# Designing a minibinder against a TrmH family RNA methyltransferase

The target is a TrmH family RNA methyltransferase from Profundicola chukchiensis, possibly a single domain of it.

Target sequence: MEYQLEHQEITTQKHPLRLKILVVNLQSPANYGMMIRMAEAMGVEEIIFFSDQFSELTSKMKRSSRAAEKNLKVRFVQDLISEIEVLKKEDFEIIGLEYTSESKDITKLEFNQKAKALICGNEAFGISLEFIKESDYCVHLPMYGKNTSMNVVMATSIALWEMIH

Starting binder: DEEIREFLKEMAEIILEFFEEAKKNGMSPEEREDFKEMFRSLLELFKKRGDPSGESIEDQLRKALEELFDDDDEDFEEFEELQ

Structure prediction before any mutation:
């Protein structure tokens, strides 16, 4: 089957890397829709949300995602640690997006082709120490400022771009 | 690099779409601050990449940011000086 691409969608190339995102309690409703849109555009296969506000996608989130859920699994769970344990058993590399004393500059890493799950935090507190301990390692963006000052969807999208390229 | 500029443009377009939707539905104070930070960050990312154009996307970002400061009765000139 052959078809023409007429707009900028081709800037998001297909890649062989299996990617999932684990999201620690986003606060802003807009960030749920944006995260789904960005993750779909980046070829992420699944997003797993922990949320104390939402147990499923709202109608607004679904409209905003423009049917991205057709190409992307979205789940809400009560226990992300249990999900990380399952992913480790499935041989996923677990990476935390957080600026820590031991975090690595993401632009200086070479990423292998092992399946990866990226943990991103909420707008106010990032990811907690519990998730840092569960990660194989943490990465940060080299913005020389605090990654916690950049919107989490933006930071996650840039990190995904670096992991794919 | 042309690839990262196209990525940043796509990201900006998506964020602007969410901003327009939020304006129609009413923004919370928290959402307004979040959009201010996002547009501020996007403008910095384009500046760092040495944008070769006065692209309409940067103009849209600046206009959206100015709109947010006007609605809040905040001093946009003071914001620019801190950058």
């Amino acid at each position: 089957m052959e078809y023409q691409l007429e707009h900028q969608e081709i800037t998001t190339q297909k890649h062989p890397l299996r990617l999932k995102i684990l999201v620690v309690n986003l606060q802003s409703p807009a960030n749920y829709g944006m995260m789904i849109r960005m993750a779909e555009a980046m070829g992420v296969e699944e997003i797993i949300f922990f949320s104390d506000q939402f147990s499923e996608l709202t109608s607004k989130m679904k409209r905003s995602s423009r049917a991205a859920e057709k190409n992307l699994k979205v789940r809400f769970v009560q226990d992300l640690i249990s999900e990380i344990e399952v992913l480790k058993k499935e041989d996923f590399e677990i990476i935390g997006l957080e600026y820590t004393s031991e975090s690595k500059d993401i632009t200086k890493l070479e990423f292998n082709q092992k399946a990866k799950a990226l943990i991103c935090g909420n707008e106010a507190f990032g990811i907690s120490l519990e998730f840092i301990k569960e990660s194989d390692y943490c990465v940060h963006l080299p913005m020389y400022g605090k990654n916690t000052s950049m919107n989490v969807v933006m930071a996650t999208s840039i990190a995904l771009w670096e992991m794919i390229h | 690099d042309e690839e990262i500029r196209e990525f940043l443009k796509e990201m900006a377009e998506i964020i602007l779409e969410f901003f327009e939707e939020a304006k129609k539905n009413g923004m919370s104070p928290e959402e307004r601050e979040d959009f201010k930070e996002m547009f501020r960050s996007l403008l910095e990312l384009f500046k760092k990449r040495g944008d070769p154009s006065g692209e309409s996307i940067e103009d849209q970002l600046r206009k959206a940011l100015e709109e947010l400061f006007d609605d809040d009765d905040e001093d946009f000139e003071e914001f620019e000086e801190l950058q």

All structures and binding changes here are computed predictions, not measurements.

## Round 1: F18E+E30Q

Binder F18, in helix 1, rests against target G33, M34, R37 and S64, while binder E30, in helix 2, has no lasting contact. In the F18E+E30Q variant, predicted recognition of the target is far poorer than in the starting design.

E18 forms salt bridges with target R37 and R66, and Q30 grazes target S28. The new charge pairs probably cannot repay the loss of a ring beside a methionine.

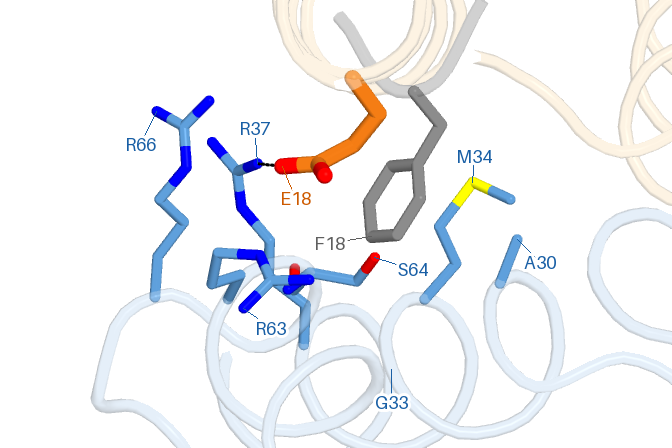
F18E near target M34, R37, S64 and R66, with the old side chain gray, the new one orange and target residues blue. Throughout, dashed lines are the polar contacts of just the one model drawn; the text goes by what most predictions agree on, which may be fewer bonds.

## Round 2: F7L+E10K+E31Y

Binder F7 lies against target M42, S157, I158 and W161. Binder E10 only brushes target A41, and binder E31 brushes target S28 and A30. Of the starting design and this variant, the better predicted binder is the starting design, by far.

The variant cannot be placed reliably on the target. Leucine may underfill the hydrophobic site of F7, though the other mutations could contribute.

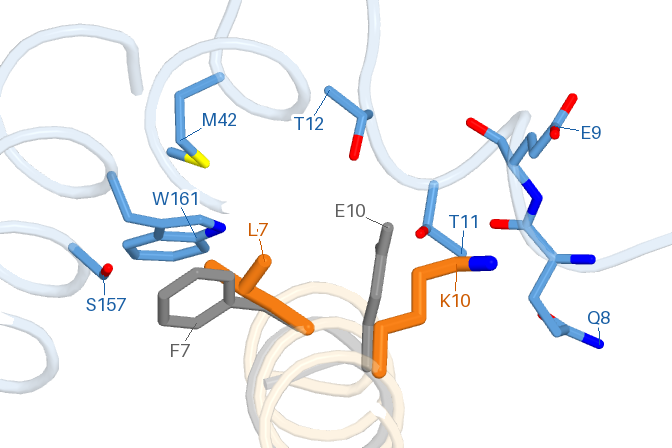
F7L+E10K laid onto the earlier pose, near target M42, S157 and W161.

## Round 3: I14L+D34A+S41D

Binder I14 contacts target R37 and M38. In helix 2, binder D34 hydrogen-bonds to target N31 and N151, and binder S41 touches target M154. My read on the prediction: probably a gain in affinity, so all three mutations are carried forward.

The pose shifts. L14 keeps target M38, A34 makes only light contacts, and D41 meets target M150 and M154 while hydrogen-bonding to the backbone of target N151. Binder E21 replaces E17 as the salt-bridge partner of target R37. A carboxylate suits an exposed backbone NH, so D41 may anchor the new pose.

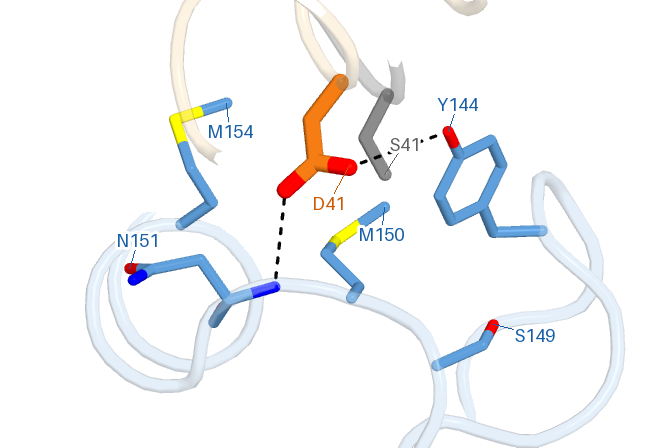
S41D beside target M150, N151 and M154.

## Round 4: M11T+G26E+M38E

Binder M11 contacts target M38 and M154, and binder M38 contacts target M34, N151 and M154. Binder G26, in the loop, hydrogen-bonds through its backbone to target R63. When this variant is modeled, the complex is greatly destabilized.

No dependable pose emerges. Polar replacements for two methionines probably spoil the hydrophobic center of the interface.

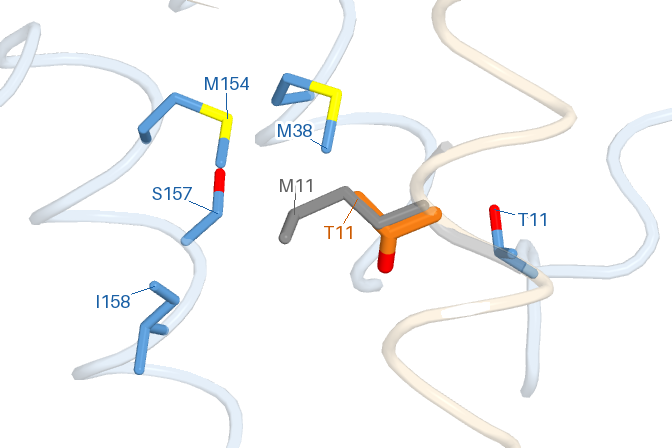
M11T laid onto the earlier pose, near target M38, M154 and I158.

## Round 5: I4L+G26P+E31M

Binder I4 touches target W161, binder G26 bonds to target R63, and binder E31 now contacts target A30 and hydrogen-bonds to target S64. Predicted recognition is poorer in this variant than in the best design so far.

L4 and M31 keep the nonpolar contacts, but both hydrogen bonds disappear, along with one from the backbone of binder N25 to target R63. Proline may distort the loop, and methionine cannot stand in for a carboxylate.

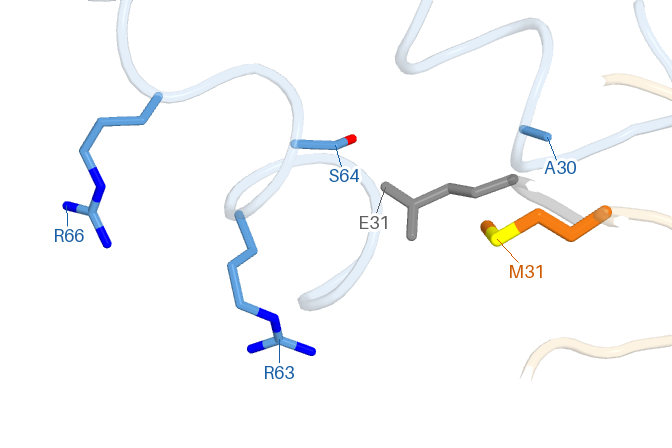
E31M near target A30, R63 and S64.

## Round 6: F18I+N25K+E31P

Binder F18 now covers target R37 and M38, the backbone of binder N25 bonds to target R63, and binder E31 meets target A30 and S64. Between this variant and the best design so far, the latter is expected to bind much better.

I18 reaches only target R37, and K25 and P31 make glancing contacts. The salt bridges to target R37 and K60 also break. A smaller side chain at 18 and a proline in helix 2 are both plausible causes.

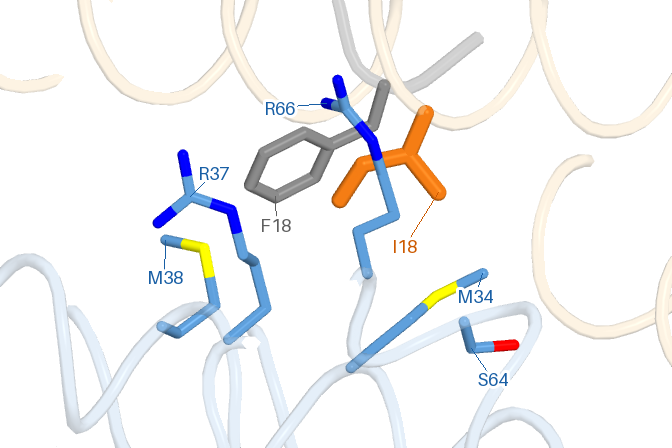
F18I near target M34, R37 and M38.

## Round 7: I4F+E17A

Binder I4 leans on target W161, while binder E17 has no persistent partner. I read the prediction as a probable gain in affinity, and this variant becomes the best design so far.

F4 reaches both target I158 and W161, and A17 stays out of contact. The larger ring probably covers more hydrophobic surface, although alanine could also help by favoring the helix.

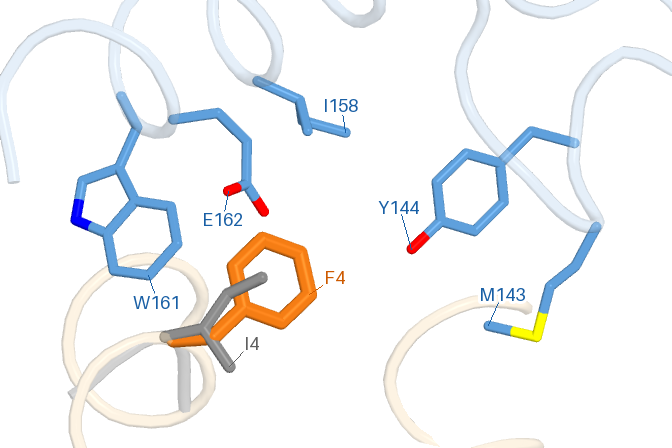
I4F beside target M143, I158 and W161.

## Round 8: L14F+E21K+R49T

Binder L14 touches target M38, binder E21 pairs with target R37 and lies against target R66, and binder R49 skims target Y144. Modeling these mutations gives a far less stable complex.

F14 spreads across target I10, R37, M38 and A41, but binder F18 loses target M38 and T49 has no partner. K21 puts a positive charge beside target R37, and this repulsion is the likeliest problem.

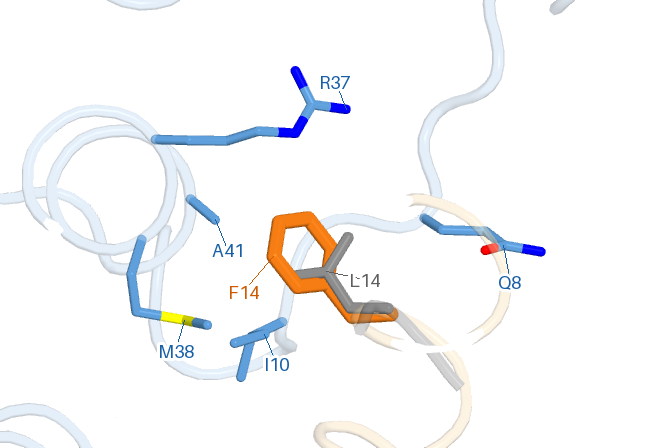
L14F among target I10, R37, M38 and A41.

## Round 9: F4L+F18I

Binder F4 contacts target I158 and W161, and binder F18 contacts target R37 and M38. The variant's predicted recognition of the target falls far below that of the best design so far.

L4 loses target I158, and I18 trades target M38 for M34. Smaller aliphatic side chains seem to cover these surfaces less well than rings, though the two effects cannot be separated.

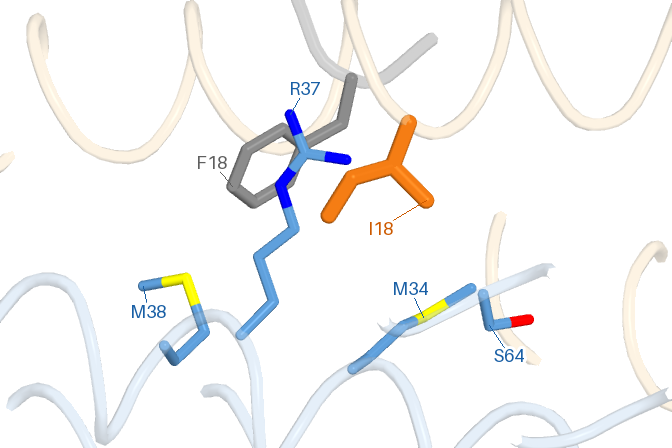
F18I beside target M34, R37, M38 and S64.

## Round 10: F35V+E37N

In helix 2, binder F35 sits against target M34, and binder E37 hydrogen-bonds to target N151. Of the two designs, the best design so far is by a wide margin the stronger predicted binder.

V35 loses its contact, N37 hardly reaches target N151, and the salt bridge from binder E21 goes too. Both replacements are probably too short.

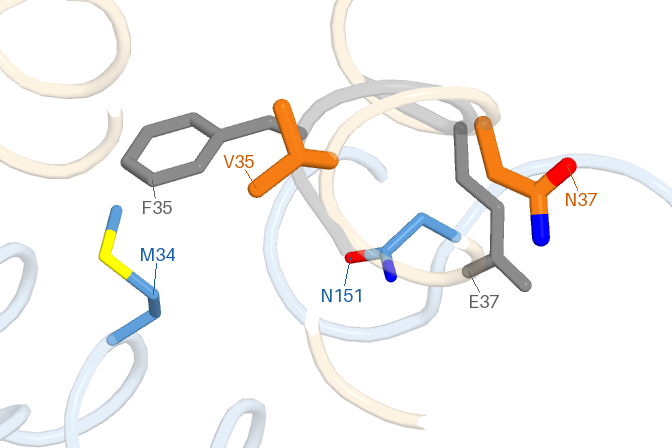
F35V+E37N near target M34 and N151.

## Round 11: F18W+S28Q+R49Y

Binder F18 rests on target R37 and M38. Binder S28, in the loop, only grazes target R63, as binder R49 does target Y144. My read of the model is that affinity probably rises, and the three mutations are kept.

W18 spans target M34, R37 and M38. Q28 lies along target R63 and hydrogen-bonds to target S64 and the backbone of target K60, while Y49 meets target M143. Any of these could contribute, since the rings suit methionines and the longer amide reaches polar partners.

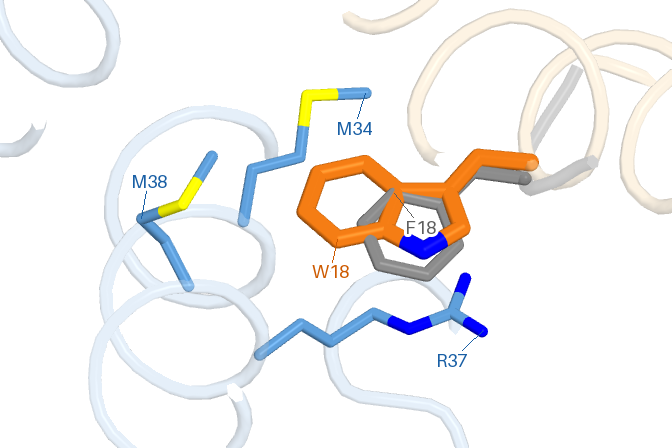
F18W against target M34, R37 and M38.

## Round 12: L14Y+E21H+E30K

Binder L14 now just brushes target A41, while binder E21 and E30 form salt bridges with target R37 and K60, respectively. With these mutations, the modeled complex is severely destabilized.

Its pose is too uncertain to interpret. Removing two acids that face basic target residues is a likely cause, and tyrosine may also crowd binder W18.

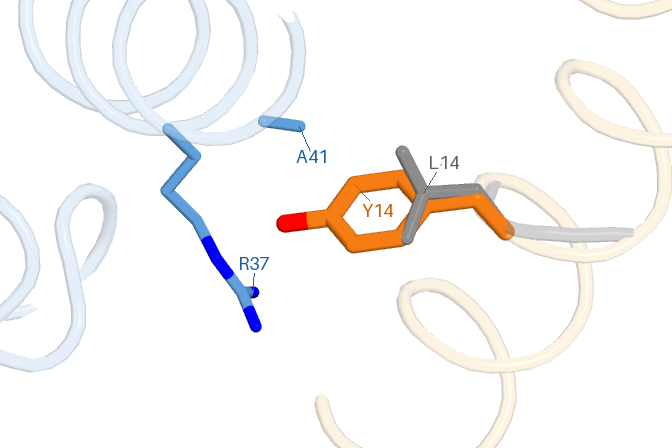
L14Y laid onto the earlier pose, near target R37 and A41.

## Round 13: E31Q+M38F+L45Y

Binder E31 contacts target A30, M34 and S64, binder M38 contacts target M34, N151 and M154, and binder L45 contacts target M143 and M150. Recognition is predicted to be much poorer than in the best design so far.

Q31 keeps only the hydrogen bond to target S64. F38 and Y45 reach additional residues, yet binder Y49 loses target M143 and binder Q28 loses its bond to target K60. The added bulk may push helix 2 out of place.

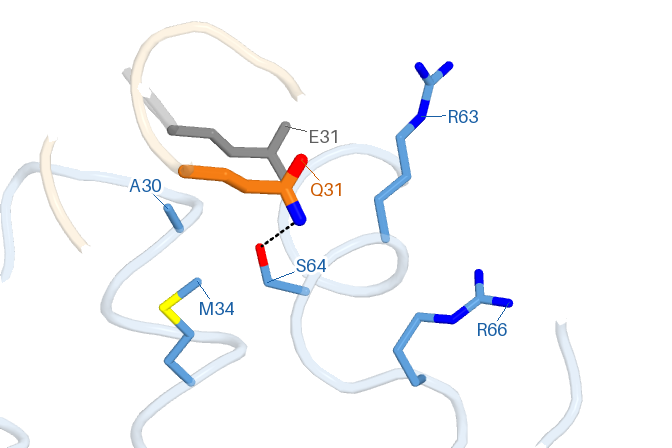
E31Q near target A30, M34 and S64.

## Round 14: M11P+Y49I

Binder M11 touches target M154, and binder Y49 touches target M143. Of this variant and the best design so far, the predictions strongly prefer the latter as a binder.

P11 moves to target S157 and W161, and I49 loses contact. Binder F4 leaves target W161, and binder F7 leaves target M42 and S157, which suggests that proline disturbs helix 1.

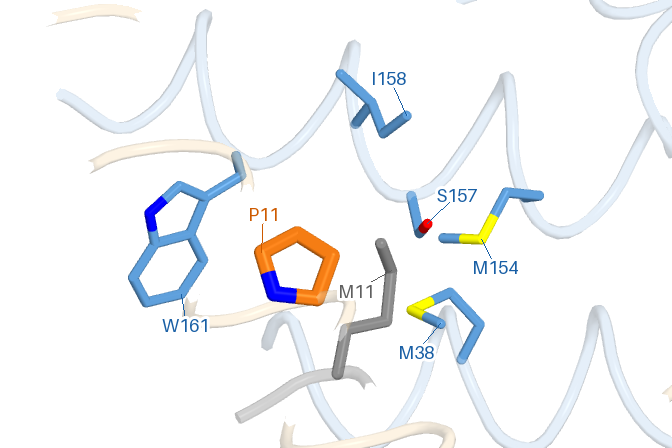
M11P near target M154, S157 and W161.

## Round 15: E31L+A34N+D41N

Binder E31 hydrogen-bonds to target S64, and both it and binder A34 touch target M34. Binder D41 bonds to the backbone of target N151. I read this prediction as a probable loss in affinity.

N34 bonds to target N31, and N41 to the backbones of target S149 and N151. However, L31 cannot bond to target S64, and binder G26 and Q28 lose their bonds to target R63 and K60. These losses may outweigh the new bonds.

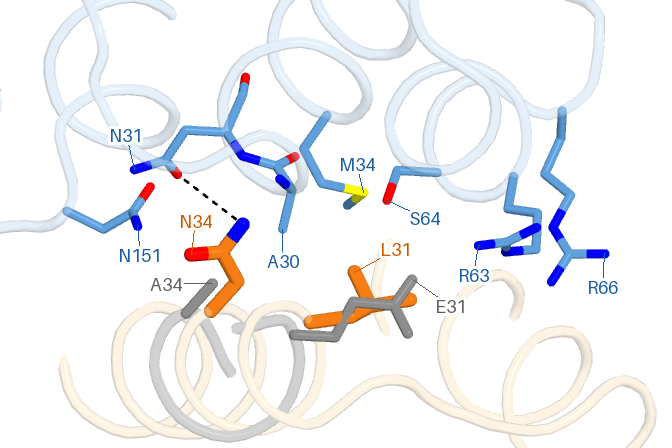
E31L+A34N near target A30, N31, M34 and S64.

## Round 16: F7I+A22M+E31K

Binder F7 fills the site formed by target M42, S157, I158 and W161. Binder A22 skims target R66, and binder E31 bonds to target S64. When the variant is modeled, the complex loses much of its stability.

No trustworthy pose is found. As in round 2, losing the F7 ring is a suspect, and K31 may also be repelled by nearby target arginines.

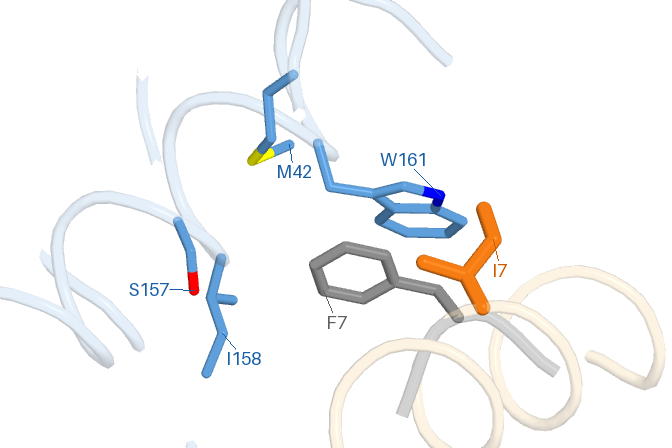
F7I laid onto the earlier pose, near target M42, S157, I158 and W161.

## What the predictions favor

The best design overall comes from round 11 and is predicted to bind far better than the start. It carries I4F+I14L+E17A+F18W+S28Q+D34A+S41D+R49Y.

Final binder: DEEFREFLKEMAELILAWFEEAKKNGMQPEEREAFKEMFRDLLELFKKYGDPSGESIEDQLRKALEELFDDDDEDFEEFEELQ

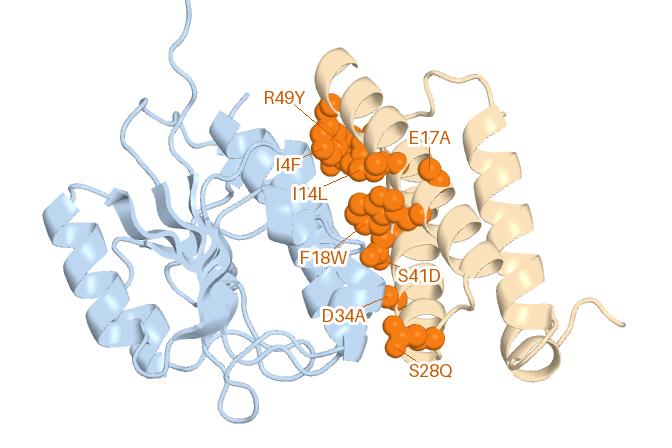
The final complex, with the target pale blue, the binder pale orange and the changed side chains as orange spheres.

Because mutations always come in groups, each preference is an inference. The predictions favor aromatic binder residues at 4 and 7 against target I158 and W161, at 18 over target M34, R37 and M38, at 35 against target M34, and at 49 against target M143. Between these, flexible nonpolar binder residues M11, M38, L42 and L45 cover the target's methionine-rich surface around M150 and M154.

Around that core, they favor acids at binder 21 and 30 facing target R37 and K60, and hydrogen bonds from binder G26, Q28 and E31 to the target's K60 to S64 stretch. Binder E37 and D41 hold target N151.

They disfavor shrinking the rings, making the core methionines polar, adding bulk at binder 14, 38 or 45, placing positive charges near the target's basic residues, and putting proline in the helices or the contacting loop.